The target is Complex 1 LYR protein domain-containing protein, from Percomorphaceae.

Target sequence, possibly one domain of the protein: MAASTRSQVISLYKVMLKESSRFPSYNYRTYALRRVRDAFRANREVEDPKAVERLMDEGEQMLALIQRQV

Starting nanobody (VHH), numbered sequentially along the chain: QVQLQESGGGLVQPGGSLRLSCAASGFTVRRVAMGWFRQAPGKEREFVAASRLLRRSTNYADSVKGRFTISTDNAKNTVYLQMNSLNSGDTAVYYCAADHDLLADVYDPEKYDYWGQGTQVTVSS

A model of the two together, with the target as the first chain:
């Protein structure tokens, strides 16, 4: 993939947003969406390869947790 | 440097089976959309199967459902296409493709930025 690894982080956050919107509980859905949006905003400009890899690992773990709840 | 390398094609009798492999380098297959497409002579490239592990999503063309299975070995960074109950309509060059946008339309070959060179599958009696 010649696309930047930053693009992969952005794609992962978008997937987390889509999955979080499926929470049945309003309170959990609202909290999850807010947390994901805040992380996306804070990290969308990251380019350091070690930071990108850490964000991908953390994001995959978070996505798995989200997916268990929906 | 992104590379996709297909292997496992060959000549097989109707009703037979083959397993195609797509070894990837330059990215992690579990993090992207991985697709299989095929093209018979004189025809357009058509969708066969796709996997987006992070979306827990697999998709198949209607013509291959129940006969073909896409799978992934993350340790080998390799995607497979198990093809069972092959018939002459499955004769084609099979291509592996990759796209980092997990929200793009997996059925559309124009959405995939990276392609292997293809492996020939020939089903003949």
């Amino acid at each position: 993939m010649a696309a930047s690894t930053r693009s992969q982080v952005i794609s992962l956050y978008k997937v987390m947003l889509k999955e979080s919107s499926r929470f049945p509980s309003y309170n959990y859905r609202t909290y999850a969406l807010r947390r994901v949006r805040d992380a996306f905003r804070a990290n969308r400009e990251v380019e350091d390869p070690k930071a990108v890899e850490r964000l991908m690992d953390e994001g995959e773990q978070m996505l798995a947790l989200i997916q268990r709840q929906v | 440097q992104v590379q996709l390398q297909e292997s496992g094609g060959g000549l097989v009798q109707p009703g037979g089976s083959l397993r195609l492999s797509c070894a990837a380098s330059g990215f992690t297959v579990r993090r992207v959309a991985m697709g299989w497409f095929r093209q018979a002579p004189g025809k357009e490239r058509e969708f066969v199967a796709a996997s987006r592990l992070l979306r827990r999503s697999t998709n198949y063309a209607d013509s291959v459902k129940g006969r073909f299975t896409i799978s992934t070995d993350n340790a080998k960074n390799t995607v497979y296409l198990q093809m069972n109950s092959l018939n002459s309509g499955d004769t084609a060059v099979y291509y592996c493709a990759a796209d980092h946008d997990l929200l793009a339309d997996v059925y559309d070959p124009e959405k995939y930025d990276y392609w292997g060179q293809g492996t020939q599958v020939t089903v003949s009696s």

Every structure here, and every gain or loss in binding, is a computational estimate rather than a measurement.

The first step, R31→T in the nanobody's CDR1, is predicted to weaken binding sharply. R31 forms salt bridges with the target's E53, D57 and E60 and lies against M56 and E60. Threonine is short and neutral, and with it the nanobody cannot be placed reliably on the target. The likely reason is that this acidic patch has lost its positive partner.

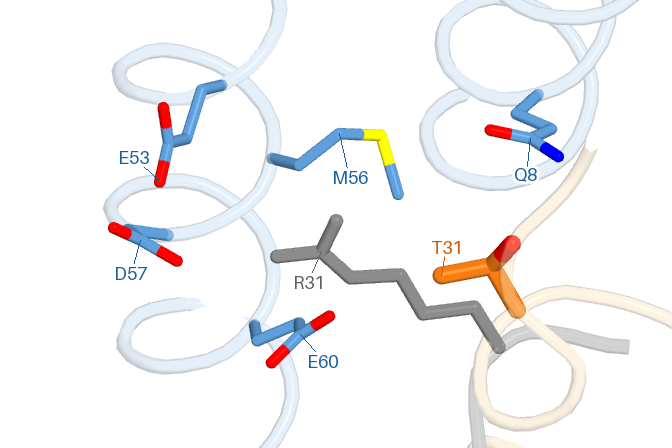
R31→T, with the old side chain in gray, the new one in orange, and the target's Q8, E53, M56, D57 and E60 in blue. The close-ups each come from a single predicted structure, whose polar contacts are dashed; a bond that most other predictions lack is treated as absent in the text.

Next comes L54→T in CDR2, and predicted affinity is far lower. L54 rests against the target's E60 and has a backbone hydrogen bond with Q67. Threonine could in principle keep a backbone bond, so the uncertain docking that follows more likely reflects the loss of leucine's longer, nonpolar side chain.

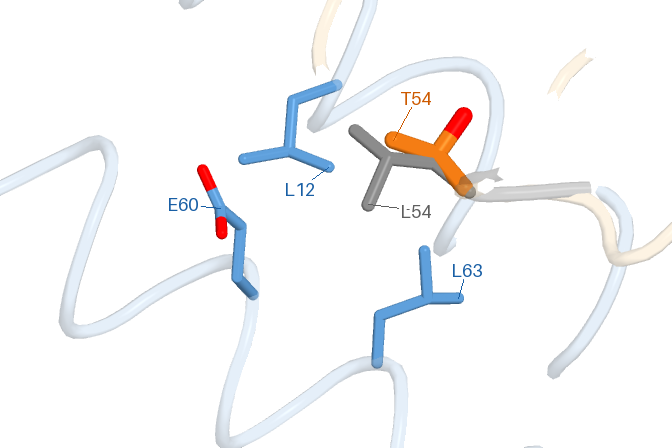
L54→T, overlaid on the earlier design's pose, near the target's L12, E60 and L63.

With R31→H, the nanobody is predicted to bind much worse. Histidine still touches the target's M56 and hydrogen-bonds to E60, and the neighboring binder residue V32 gains contact with Q8. The salt bridges are gone, however. A shorter, mostly uncharged ring seems a poor replacement for arginine among these carboxylates.

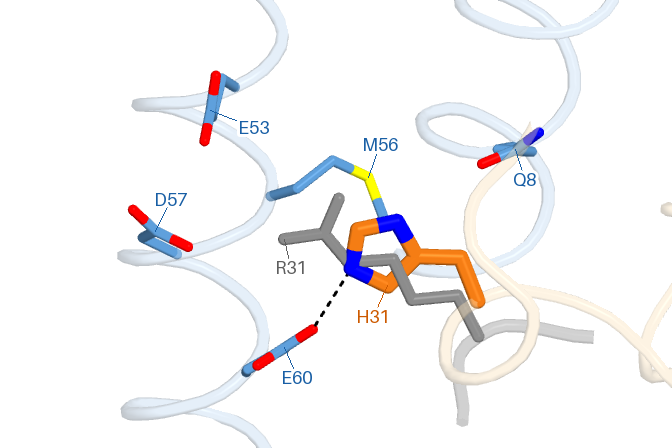
R31→H beside the target's Q8, E53, M56, D57 and E60.

The CDR3 pair L102→V/Y114→V is predicted to destabilize the complex severely. L102 leans on the target's V15 and shares a backbone hydrogen bond with S11, while Y114 only grazes M1 and A3. The variant has no dependable binding mode. Valine may be too short to reach V15, but the effects of the two substitutions cannot be separated.

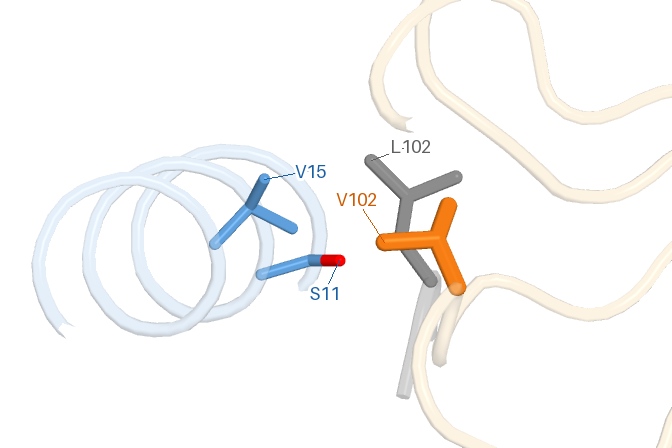
L102→V next to the target's S11 and V15.

For L54→S/L103→F, the predicted effect is strongly negative. Serine removes most of the side chain that meets the target's E60. In CDR3, phenylalanine puts a rigid ring where L103 lies along the target's K14 and K18, whose long carbon stems suit a leucine. Either change could explain why the model finds no convincing fit.

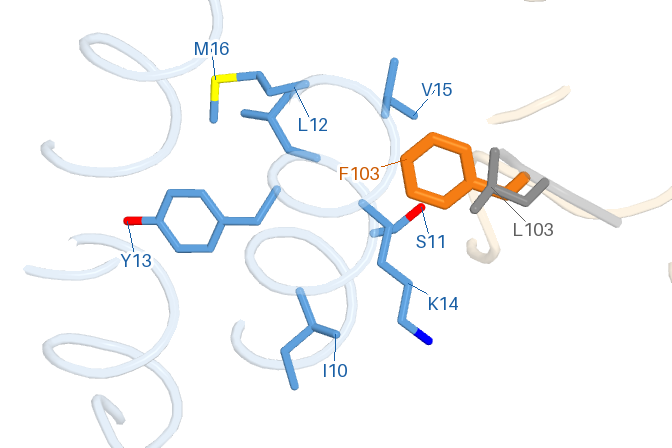
L103→F, superimposed on the earlier pose, with target residues I10 through M16.

R56→G, in CDR2, is predicted to weaken binding greatly. R56 sits against the target's Q67 but also near the positive R22, so removing it might seem helpful. Yet the nanobody's position becomes uncertain. Losing the Q67 contact, or loosening the loop with a glycine, probably costs more than any relief from repulsion.

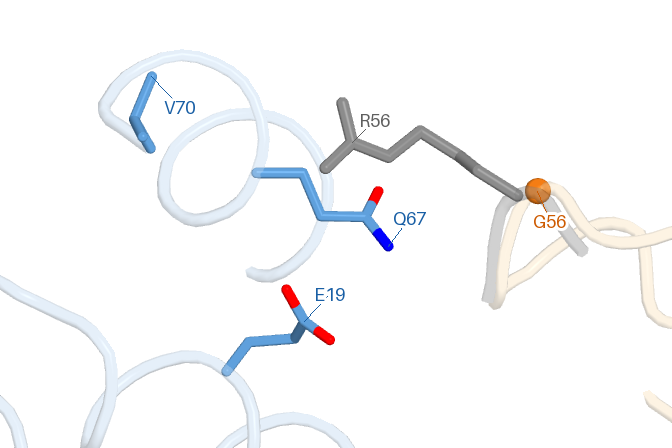
R56→G with the target's E19, Q67 and V70.

The CDR3 substitution H100→Q is predicted to strengthen binding. H100 touches the target's S7 and has a backbone hydrogen bond with S11. Glutamine trades these for a hydrogen bond to T5 and contact with Q8, and its flexible amide plausibly suits the polar start of this helix better than a ring does.

This design becomes the running best, and later steps build on it. In its model, the binder's R31 also hydrogen-bonds to the target's S4, and R56 is no longer close to R22.

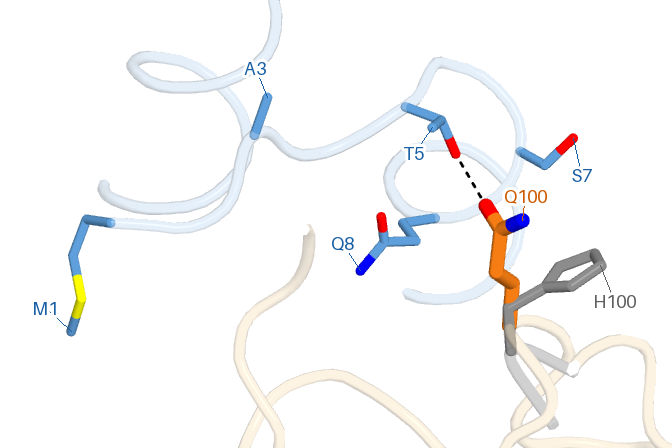
H100→Q among the target's M1, A3, T5, S7 and Q8.

R56→K/D101→T gives a far lower predicted affinity than the running best, with no trustworthy placement on the target. Lysine keeps the charge of R56 but lacks its flat guanidinium group, which may matter against the target's Q67. D101 in CDR3 only brushes the target's S11, though it could help shape its own loop. Neither substitution can be singled out.

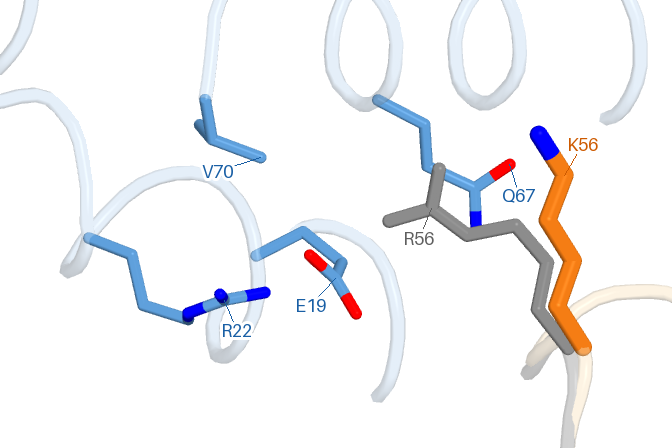
R56→K, laid over the earlier pose, near the target's E19, R22, Q67 and V70.

Combining R31→Y/L54→T is predicted to make the complex much less stable. Tyrosine cannot form arginine's salt bridges with the target's E53, D57 and E60, and threonine shortens the side chain resting on E60. The docking is unresolved. Since L54→T carried a large predicted penalty alone, this step says little about tyrosine itself.

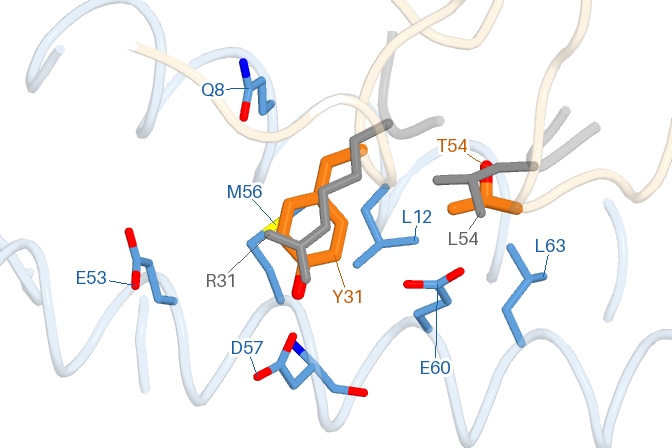
R31→Y/L54→T with the target's Q8, L12, E53, M56, D57, E60 and L63.

A nanobody carrying R31→S is predicted to bind far worse, and it settles into no clear orientation. Serine can make hydrogen bonds, but it has neither the charge to pair with the target's acidic patch nor the length to extend between S4 and M56. As with threonine, polarity alone appears insufficient.

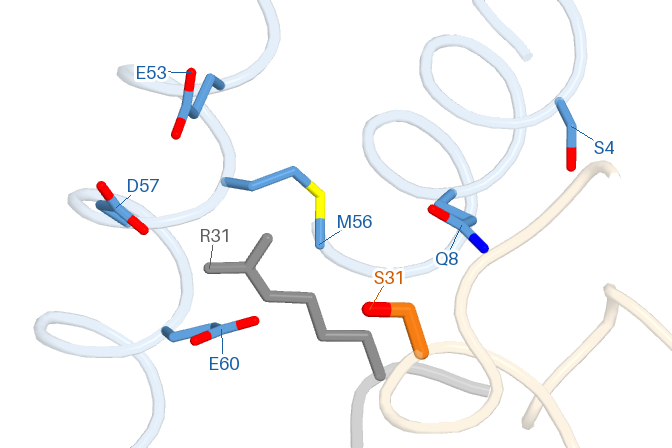
R31→S facing the target's S4, Q8, E53, M56, D57 and E60.

The predicted effect of L54→I/L103→I is large and negative. In the running best, L54 meets the target's E60, and L103 lies across K14, V15 and K18. Isoleucine is just as large and hydrophobic but branches closer to the backbone. The loss of a well-defined complex suggests that shape matters at one or both positions.

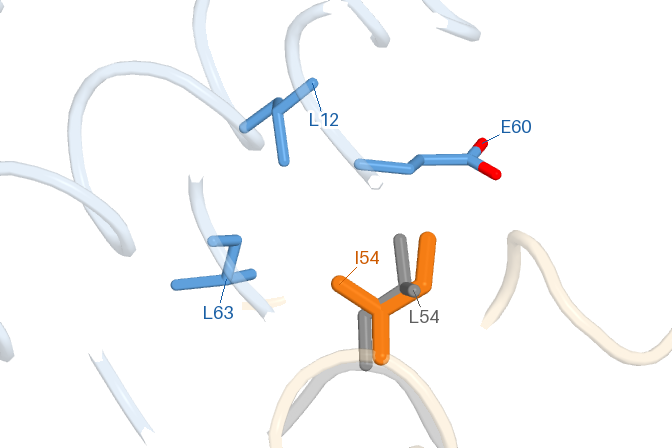
L54→I near the target's L12, E60 and L63.

G26→I/D101→H is predicted to weaken binding by a wide margin. G26 in CDR1 skims the target's A2 and A3, while isoleucine makes no lasting contact there. H101 brushes the target's S11 much as aspartate does, and the binder's R30 even gains a salt bridge with D57. These contacts do not explain the drop, which may come from altered loop conformations.

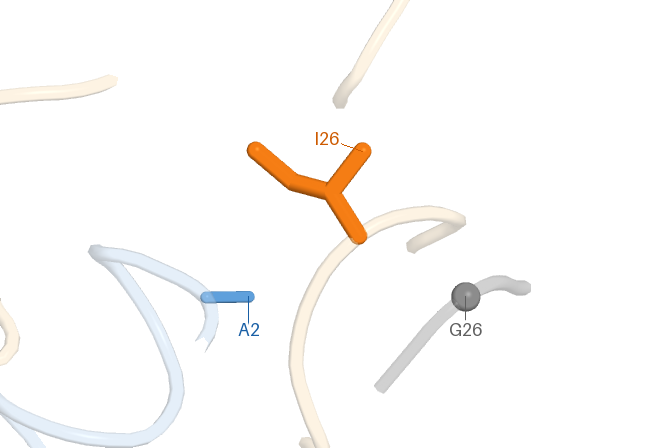
G26→I beside the target's A2.

With R31→K, predicted affinity falls steeply and the binding geometry becomes uncertain. Lysine keeps the positive charge, so charge alone is evidently not enough in the model. Arginine's broad guanidinium can donate hydrogen bonds in several directions, which probably helps it engage the target's S4, E53, D57 and E60 together.

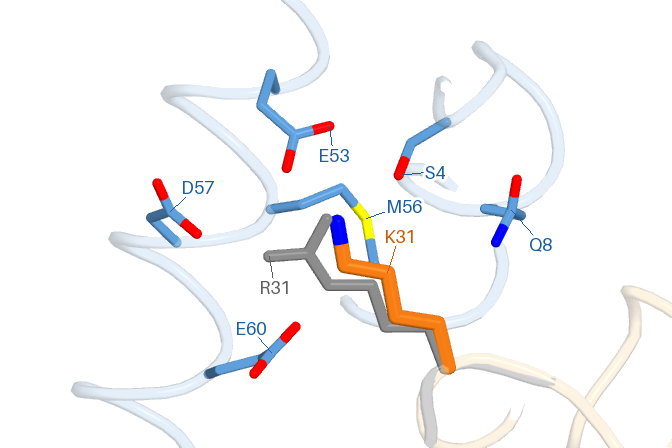
R31→K, set into the earlier pose, with the target's S4, Q8, E53, M56, D57 and E60.

L53→Q/Q100→E is predicted to stabilize the complex, and both substitutions are carried forward in a new running best. The binder's position 53, in CDR2, has no persistent target contact before or after. E100 keeps the hydrogen bond to the target's T5 and the contact with Q8, and adds a hydrogen bond to Q8 and a backbone one with S11.

A carboxylate is a strong hydrogen-bond acceptor, and negative charge generally sits well near the start of a helix. That makes E100 a plausible source of the gain, but the substitutions are not tested apart, and Q53 may contribute indirectly.

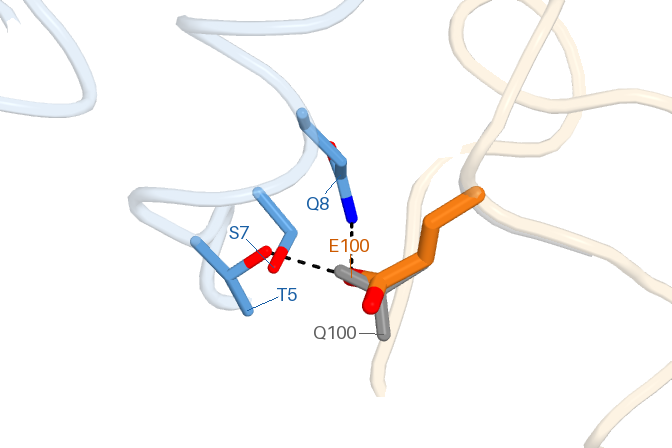
Q100→E with the target's T5, S7 and Q8.

R56→S/L102→K is predicted to bind much worse than this running best, and it yields no credible docking. Serine gives up the long side chain that meets the target's Q67. Lysine brings a charge to the spot where leucine covers the hydrophobic V15, on a helix that already carries K14 and K18. Both changes could be costly.

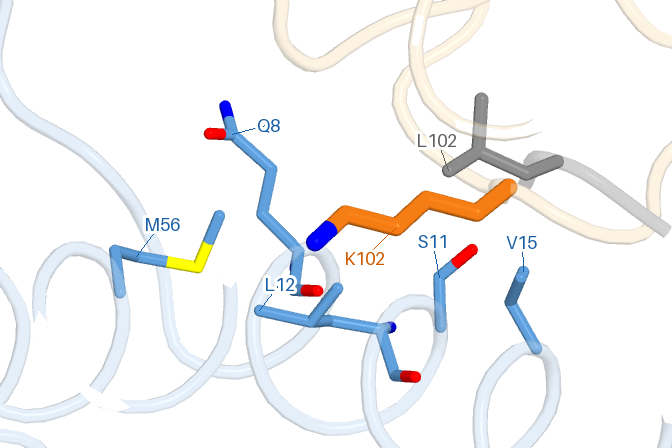
L102→K, overlaid on the earlier pose, near the target's Q8, S11, L12, V15 and M56.

For E100→D/L102→Y, predicted affinity is far lower and the interface is left undefined. Aspartate keeps the charge but is one carbon shorter, perhaps too short for the hydrogen bonds to the target's T5 and Q8. Tyrosine may be too bulky beside S11 and V15. Their separate contributions remain unknown.

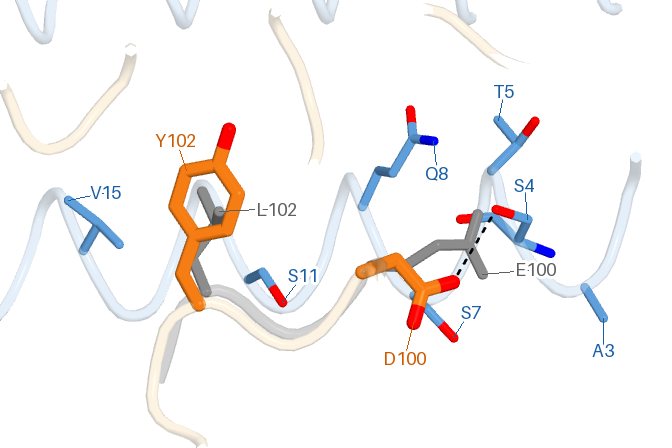
E100→D/L102→Y along the target's A3, S4, T5, S7, Q8, S11 and V15.

R30→H/L54→R is predicted to destabilize the complex heavily. R30 in CDR1 has a salt bridge with the target's E60 that histidine is unlikely to keep. L54 now nestles against both E60 and L63, where a long, charged arginine may fit poorly despite the nearby acid. With no reliable model of the bound variant, either could be responsible.

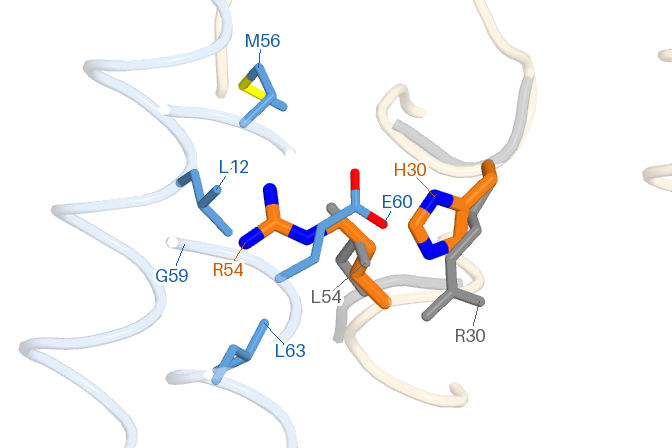
R30→H/L54→R, placed on the earlier pose, with the target's L12, M56, G59, E60 and L63.

L102→S has a strongly negative predicted effect, leaving the nanobody without a well-supported position. Serine could still offer a backbone hydrogen bond with the target's S11, but it cannot cover V15 as leucine does. Because this substitution comes alone, it points to the side chain at 102 as important in its own right.

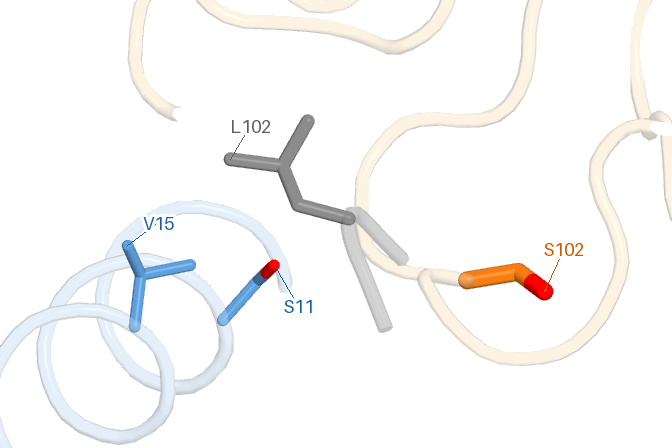
L102→S next to the target's S11 and V15.

The best design overall carries L53→Q and H100→E, the latter reached by way of glutamine. It is predicted to bind far better than the starting nanobody, and its interface is modelled with confidence.

Final sequence: QVQLQESGGGLVQPGGSLRLSCAASGFTVRRVAMGWFRQAPGKEREFVAASRQLRRSTNYADSVKGRFTISTDNAKNTVYLQMNSLNSGDTAVYYCAADEDLLADVYDPEKYDYWGQGTQVTVSS

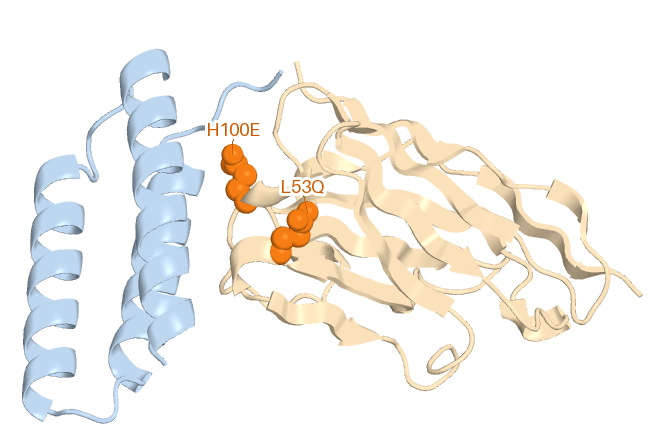
The whole final complex, with the target in pale blue, the binder in pale orange, and side chains that differ from the start as orange spheres.

Against this target, the predictions favor a binder that meets the acidic patch of E53, D57 and E60 with arginine. The clearest case is the binder's R31, where threonine, histidine, serine and even lysine each bring a large predicted loss. R30 adds a salt bridge with E60, though it is never changed alone. At the polar site around the target's T5, Q8 and S11, the models prefer a flexible hydrogen-bonding side chain at binder position 100: glutamine over histidine, and then glutamate, in company with Q53.

Around these polar contacts, the predictions favor leucines: the binder's L54 against the target's E60 and L63, L102 against V15, and L103 along K14 and K18. Arginine is favored at 56, beside the target's Q67. The binder's V32 and R55 also touch the target, at Q8 and V15 respectively, but neither is varied.

The changes most clearly disfavored are replacing R31, putting small polar residues at 54 or 102, and putting glycine at 56. Evidence against isoleucine, aromatic or charged replacements for the leucines, and against aspartate at 100, comes only from paired substitutions. Even so, it suggests that the modelled interface depends on side-chain length and shape as well as on charge and hydrophobicity.